# Designing a nanobody against bacterial peptide deformylase

The target, bacterial peptide deformylase: MYLIHRPSERYPQAPEMDPTLMINPSFEPLSETQEKDWEGCLSIPGIRAKVPRYTQIKVSYTDTLGKLVEQTLDGFVARVFQHEYDHLDGLVYLDRVENNRDIISEQEFAKE

The starting nanobody (both chains numbered sequentially): EVQLVESGGGLVQAGGSLRLSCVASGITIKGSYIAWYRQPPGNERDWVATIDRKGTDYADSVKGRFTVSRDNAKNTLYLQMNSLEPEDTATYYCWDYMYEIWGQGTLVTVSS

A model of the two together, with the target as the first chain:
């Protein structure tokens, strides 16, 4: 599982993550707070959906050097981690959609 | 099919300017979380700049010289590069954080 993110002035708490292979990844939510936001996937072209995700999570994984890494993710990075984590269980973002009205075409998304 | 295509690279003298383009197909640039990365010859990819719904972020090495913008009508992301230096020599790539796709890259060579 690969994740790419970097700290910035707007996301100073984001971890420094160049393309990183995560071996045996896991996570736990740090609060019950969830937000809906738009997701998409290459395997489901032409569609976007609002998906609820935990806003803050603690992740753990083994790096390519065999070291255990633990870190807190929030915001968009946390959303992408949960999105990719579901793929390991054979789930896609549409499996998490709460209401069919949260699914729109890419053409409709462009009008937003 | 989701695709990112970079263009606008070339040979330029130190102190010069170039504007790179990243044309998106199958996804909407408006509201997308997209970054510019670059790979210097013989090195790993380095983050350059990111744009999302809330604003832009830049690597310290390019701050004040590079500007990211987008043209929603053309579904295109731009990287305006000014005051170019030889260390800016690299292949420049677009990256979409949600779809986790790279473009093919466009080569920028800055001569002294």
């Amino acid at each position: 599982m690969y994740l790419i993110h970097r700290p910035s002035e707007r996301y100073p708490q984001a971890p420094e993550m160049d393309p990183t292979l995560m071996i045996n990844p896991s996570f736990e939510p740090l609060s019950e707070t969830q937000e809906k936001d738009w997701e998409g996937c290459l395997s489901i072209p032409g569609i976007r959906a609002k998906v609820p995700r935990y806003t803050q999570i603690k992740v753990s994984y083994t790096d390519t050097l065999g070291k255990l890494v633990e870190q807190t993710l929030d915001g968009f990075v946390a959303r992408v981690f949960q999105h990719e984590y579901d793929h390991l269980d054979g789930l896609v973002y549409l499996d998490r959609v709460e209401n069919n009205r949260d699914i729109i075409s890419e053409q409709e998304f462009a009008k937003e | 099919e989701v695709q990112l295509v970079e263009s606008g690279g070339g040979l330029v003298q130190a102190g010069g300017s170039l504007r790179l383009s990243c044309v998106a197909s199958g996804i909407t640039i408006k509201g997308s979380y997209i970054a510019w990365y670059r790979q210097p010859p013989g090195n790993e990819r380095d983050w350059v700049a990111t744009i999302d719904r809330k604003g832009t972020d830049y690597a310290d090495s390019v701050k004040g010289r590079f500007t990211v913008s987008r043209d929603n009508a053309k579904n295109t992301l731009y990287l305006q590069m000014n005051s170019l230096e030889p260390e800016d020599t690299a292949t420049y790539y677009c990256w979409d954080y949600m779809y986790e796709i790279w473009g093919q890259g466009t080569l920028v060579t800055v001569s002294s």

All structures and binding effects here were computed rather than measured.

## 1. D57S

Compared with the starting sequence, D57S in CDR2 was computed to be flat for binding. D57 had hydrogen-bonded to target S8 and formed a salt bridge with R10, whereas serine made no lasting contact. The binder shifted, and its framework residues E44 and D46 engaged target R10 and Y11, perhaps making up the loss. The starting sequence remained the parent.

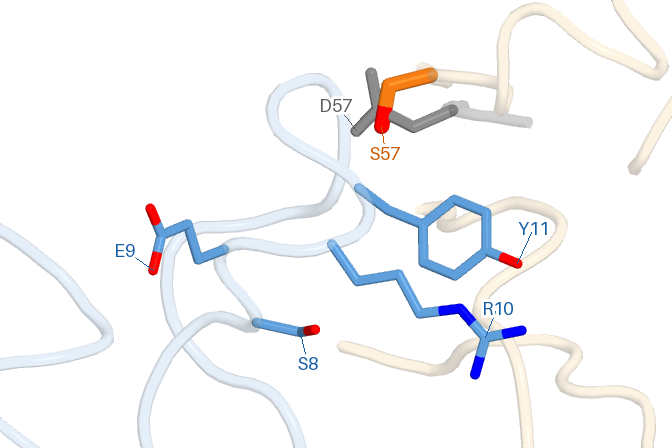
D57S beside target S8, E9, R10 and Y11, with the old side chain gray, the new one orange and target residues blue. Only one of the repeated predictions is pictured each time, with dashes for its possible hydrogen bonds; the description keeps to bonds found in a majority of the models.

## 2. Y99R

Introducing Y99R into CDR3 lowered the binder's predicted affinity. Y99 had rested against target G40, C41, L42 and R48, hydrogen-bonding to the last. The mutant had no reliable pose to inspect, but a positive charge plausibly sat poorly between a hydrophobic leucine and another arginine. Y99 stayed.

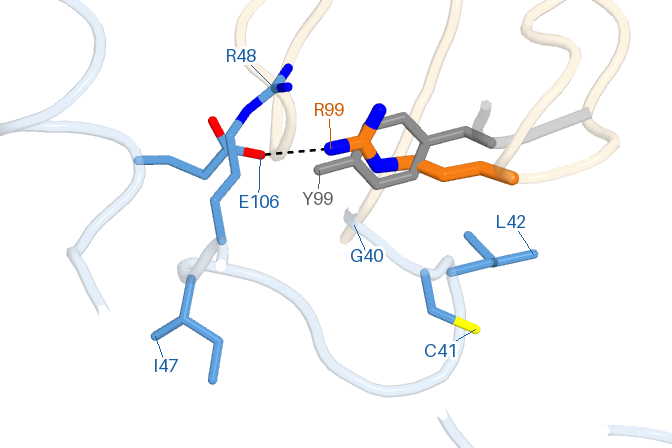
Y99R with target G40, C41, L42 and R48.

## 3. G26I

Relative to the parent sequence, G26I seemed to leave modelled complex formation unaffected. This CDR1 glycine had no steady contact with the target, and isoleucine only grazed target E106. The replacement was not kept.

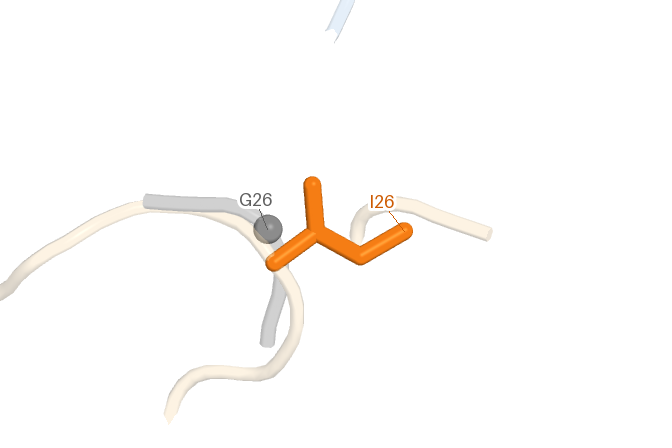
G26I, with no target residue near enough to draw.

## 4. G26A

Carrying G26A, the binder was predicted to attach about as firmly as before. Alanine, like isoleucine, merely brushed target E106. With small and bulky side chains faring alike, position 26 appeared to lie at the margin of the interface, and the glycine stayed.

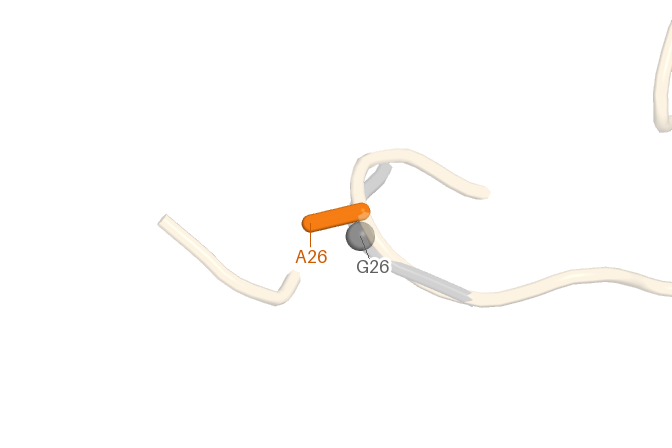
G26A, with no target residue within drawing range.

## 5. K30I and S32D

Together, the CDR1 replacements K30I and S32D were computed to be neutral for binding. K30 had hydrogen-bonded to the backbone of target E112, while isoleucine only skimmed F109 and A110. D32 turned serine's faint contact with target R48 into a salt bridge, but binder D57 lost its hydrogen bond to target S8. Gains and losses may have cancelled, and neither replacement was kept.

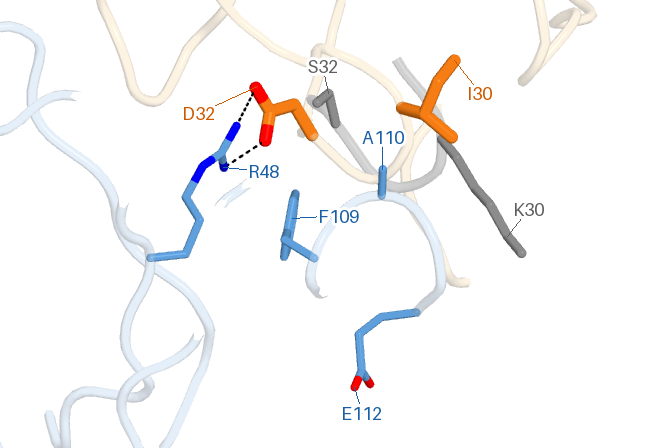
K30I and S32D with target R48, F109, A110 and E112.

## 6. Y33H

Introducing Y33H into CDR1 raised the predicted affinity. Both tyrosine and histidine lay against F76, on a target helix, so the contacts did not explain the gain. The smaller ring may simply have fitted more comfortably. This mutant became the parent sequence.

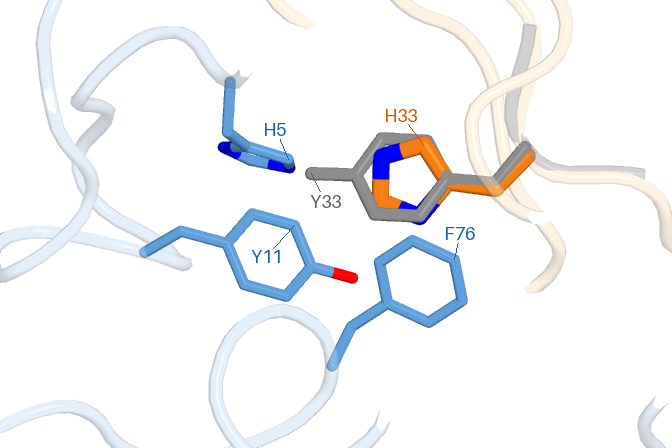
Y33H with target H5, Y11 and F76.

## 7. M98N

Against the new parent, M98N in CDR3 seemed to strongly disfavor modelled complex formation. Methionine had nestled among target E39, G40, F76 and R79, and the asparagine mutant could not be placed with confidence. A short, polar amide was probably a poor substitute for a long, flexible, nonpolar chain. M98 stayed.

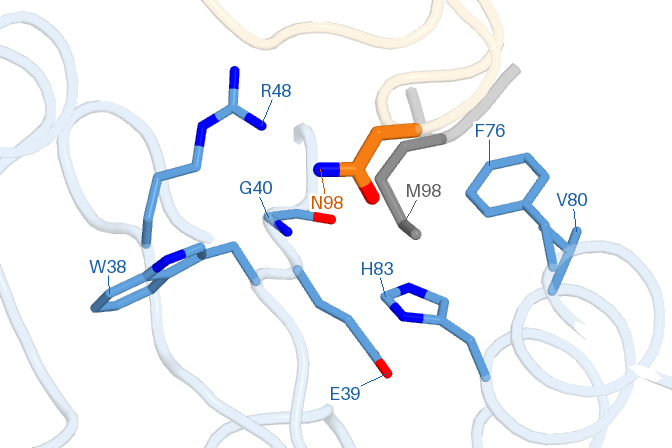
M98N with target E39, G40, F76 and H83.

## 8. G31H and Y99M

Carrying G31H in CDR1 and Y99M in CDR3, the binder was predicted to attach much more firmly. Where glycine had made no stable contact, H31 lay against target F109 and E112 and hydrogen-bonded to the E112 backbone. M99 kept tyrosine's contacts with target G40, C41, L42 and R48, minus the hydrogen bond. Binder E44 also no longer sat near the like charge of target D18. This mutant alone could not apportion the credit, and both replacements entered the parent sequence.

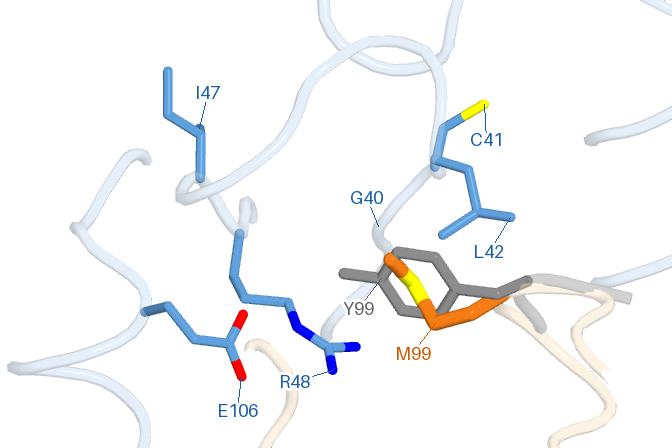
Y99M with target G40, C41, L42 and R48.

## 9. D52Y

Compared with that parent, D52Y in CDR2 was computed to be negative for binding. D52 had formed a salt bridge with target R10 and a hydrogen bond to Y11, and the uncharged tyrosine did neither. The binder moved, and its W47, G55 and D57 lost contacts along the same target loop. The aspartate, which likely helped anchor that loop, was retained.

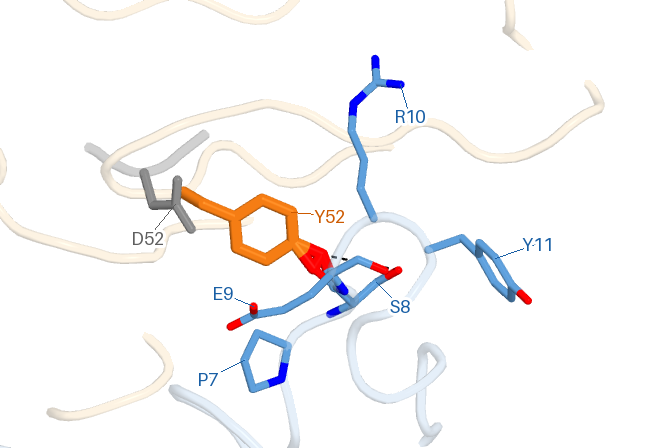
D52Y with target S8, R10 and Y11.

## 10. Y97L

Introducing Y97L into CDR3 sharply lowered the predicted affinity. Tyrosine had spanned target I4, H5 and F76. Leucine kept I4 and F76 and reached V80, but lost H5, while binder I101 came away from target L42. Hydrophobicity alone seemed insufficient here, suggesting a need for the broad, flat ring or its hydroxyl. Y97 stayed.

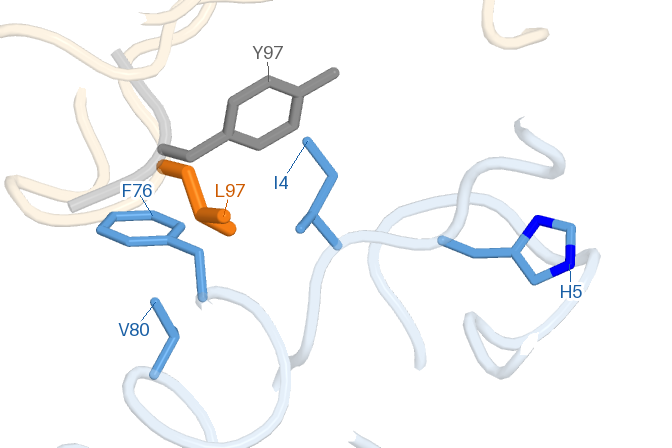
Y97L with target I4, H5, F76 and V80.

## 11. G55L

Relative to the parent sequence, G55L in CDR2 seemed to disfavor modelled complex formation. The glycine's backbone hydrogen bond to target R10 disappeared, as did the salt bridge from binder D57 to R10, and leucine found no lasting partner. Glycine can adopt backbone angles that strain other residues, which this turn may have required. It was kept.

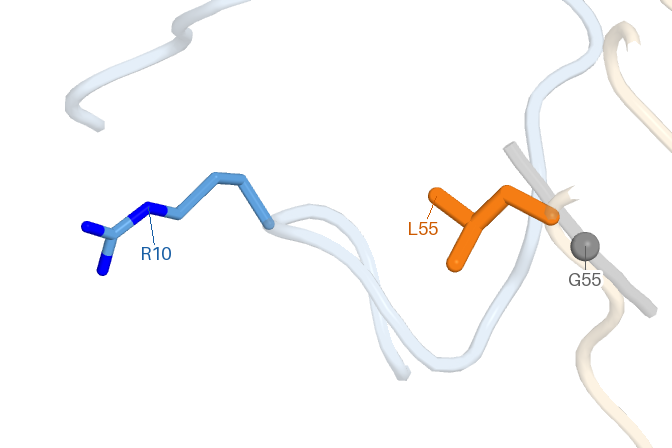
G55L beside target R10.

## 12. T50F and D52G

Carrying T50F and D52G in CDR2, the binder was predicted to attach less firmly. Threonine had only grazed target R10, while F50 leaned on Q13, A14 and P15 in a shifted pose. G52 gave up the aspartate's bonds to target R10 and Y11, and binder G55 and D57 lost hydrogen bonds too. This echoed D52Y, although either replacement could have contributed. Neither was kept.

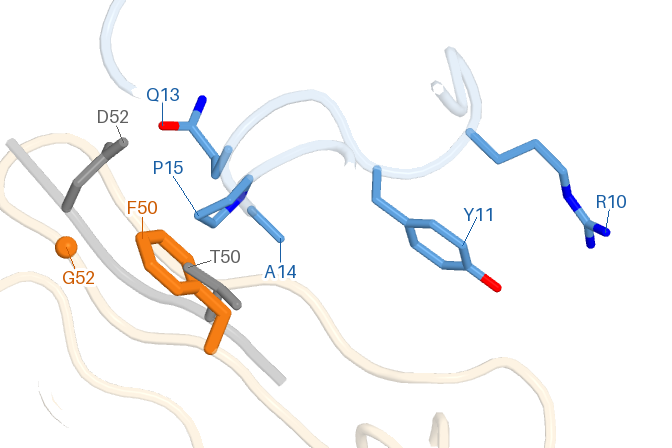
T50F and D52G with target R10, Y11, Q13, A14 and P15.

## 13. T28Y

Compared with the parent sequence, T28Y in CDR1 was computed to be positive for binding. Threonine had hydrogen-bonded to target E106 through both side chain and backbone, and touched F109 and A110. Y28 lay against E106 and A110, with its backbone bonding to both E106 and R48. Binder I27 and K30 also gained contacts, suggesting that the larger residue seated CDR1 better against the target's C-terminal helix. This mutant became the parent.

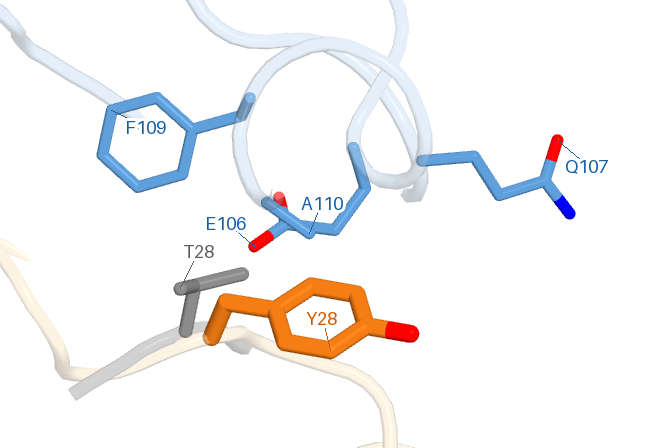
T28Y with target E106, Q107, F109 and A110.

## 14. D57E and Y97V

Introducing D57E in CDR2 and Y97V in CDR3 greatly lowered the predicted affinity. Despite having the same charge, E57 kept none of the aspartate's contacts with target S8 and R10. V97 held on to target F76 but lost I4 and H5, and the pose changed. Given Y97L and the tolerated D57S, the missing tyrosine was the likelier cause, though this pair could not prove it. Both were dropped.

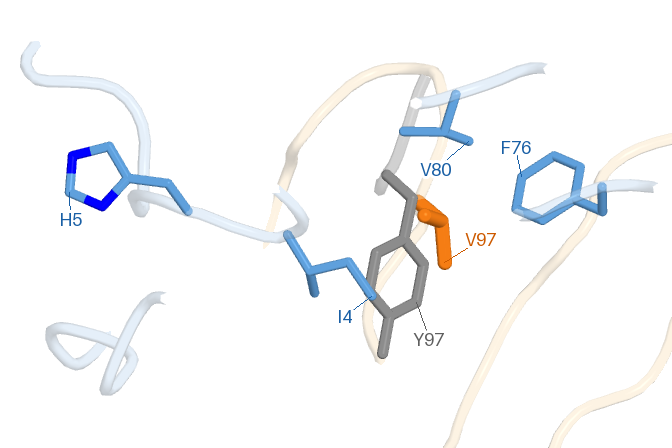
Y97V with target I4, H5, F76 and V80.

## 15. K30G and S32D

Relative to the parent sequence, K30G with S32D seemed to favor modelled complex formation. Glycine surrendered lysine's hydrogen bonds to the backbone of target A110 and E112, while D32 formed a salt bridge with R48 where serine had been idle. Binder Y28 and H31 both gained contacts with target F109. S32D had brought no net gain alongside K30I, so glycine's flexibility or the intervening replacements may have mattered. Both joined the parent.

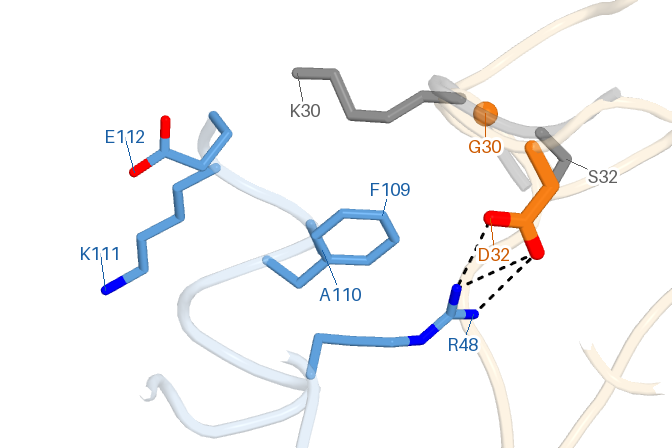
K30G and S32D with target R48, F109, A110 and E112.

## 16. Y97I

Carrying Y97I, the binder was predicted to attach less firmly. Isoleucine touched target F76 but not the I4 and H5 that tyrosine had also covered, and binder M98 and M99 lost contact with target G40 and R48, respectively. Like leucine and valine, it seemed unable to span the site. Y97 was retained.

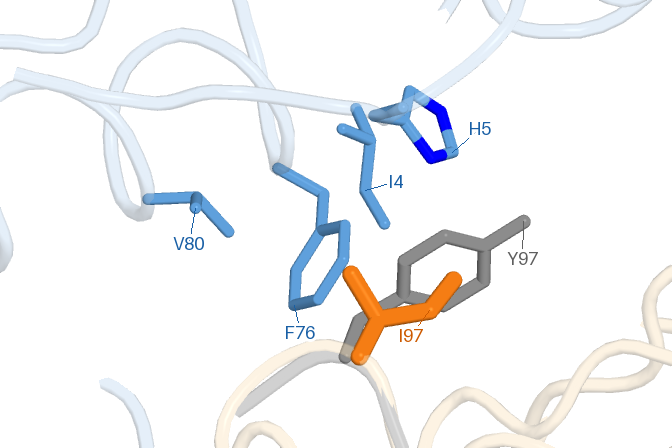
Y97I with target I4, H5, F76 and V80.

## 17. M99Y

Compared with the parent sequence, the reversion M99Y was computed to be negative for binding. Tyrosine met the same target residues as methionine and restored the hydrogen bond to R48, yet binder M98 lost target H83 and binder Y37 lost its bond to target D18. The flexible methionine may have let the rest of the binder settle better. It stayed, and had probably supplied some of the gain seen with G31H.

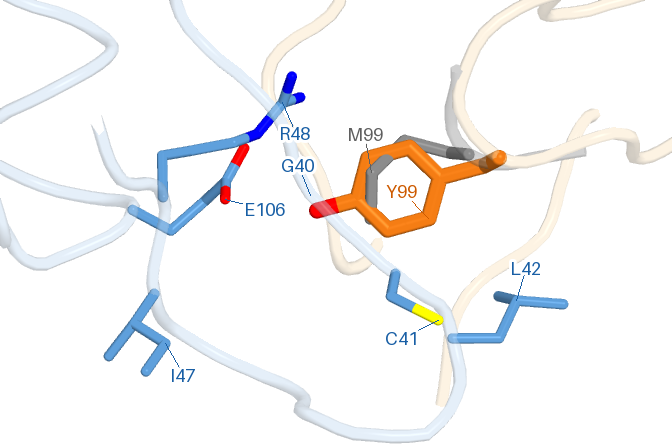
M99Y with target G40, C41, L42 and R48.

## 18. Y28F

Introducing Y28F left the predicted affinity about the same. Phenylalanine preserved the backbone hydrogen bonds to target R48 and E106 and the packing against F109 and A110. The ring therefore appeared to matter more than the hydroxyl. The parent kept Y28.

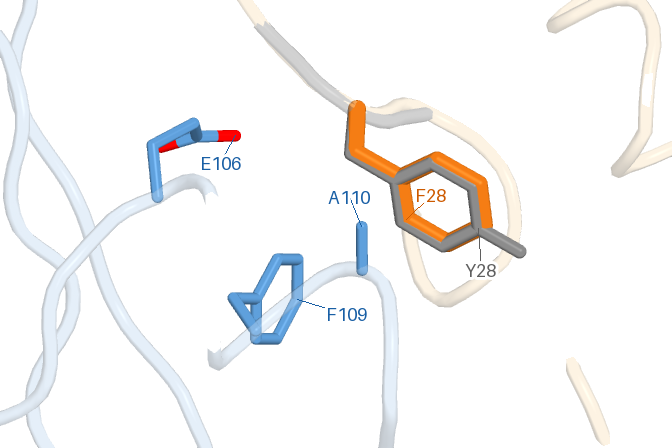
Y28F with target E106, F109 and A110.

## 19. D32M

Relative to the parent sequence, D32M seemed to strongly disfavor modelled complex formation. Methionine traded the salt bridge with target R48 for contact with F109, and binder H31 lost its hydrogen bond to the F109 backbone. Nonpolar bulk was apparently no substitute for a negative charge facing the arginine, so D32 stayed.

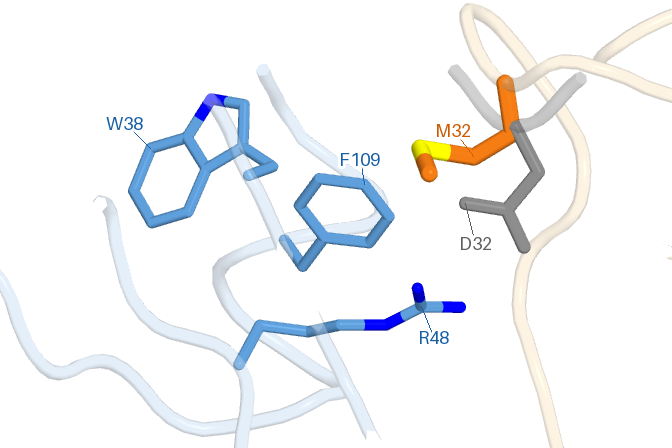
D32M with target W38, R48 and F109.

## What this target wants from a binder

The best design came from mutant 15 and carried T28Y, K30G, G31H, S32D, Y33H and Y99M. It had a confidently modelled interface and was predicted to bind far better than the starting nanobody.

Its sequence: EVQLVESGGGLVQAGGSLRLSCVASGIYIGHDHIAWYRQPPGNERDWVATIDRKGTDYADSVKGRFTVSRDNAKNTLYLQMNSLEPEDTATYYCWDYMMEIWGQGTLVTVSS

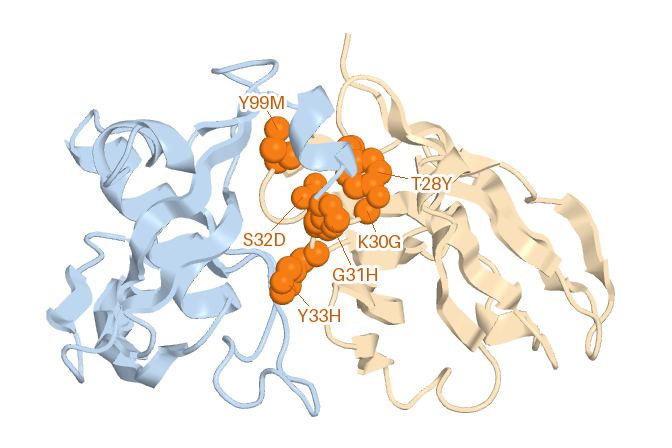
The final complex, with the target pale blue, the binder pale orange and side chains that differ from the start as orange spheres.

In CDR1, the predictions favored an aromatic ring at binder position 28, against target F109 and A110, and an aspartate at 32, facing target R48. Histidine was preferred to tyrosine at 33, beside target F76. H31 and G30 belonged to improved mutants but were never tested alone, and position 26 made little difference.

In CDR3, they favored tyrosine at 97, spanning target I4, H5 and F76, and flexible, nonpolar methionines at 98 and 99, around target E39 to L42. In CDR2, they favored keeping the acidic D52 and the glycine at 55, both engaging target R10, while D57 could give way to serine.

The predictions argued against branched aliphatic residues at 97, a short polar residue at 98, arginine at 99, bulk at 55 and losing the charge at 32 or 52. An added contact or hydrogen bond was often not enough when neighboring binder residues lost their own.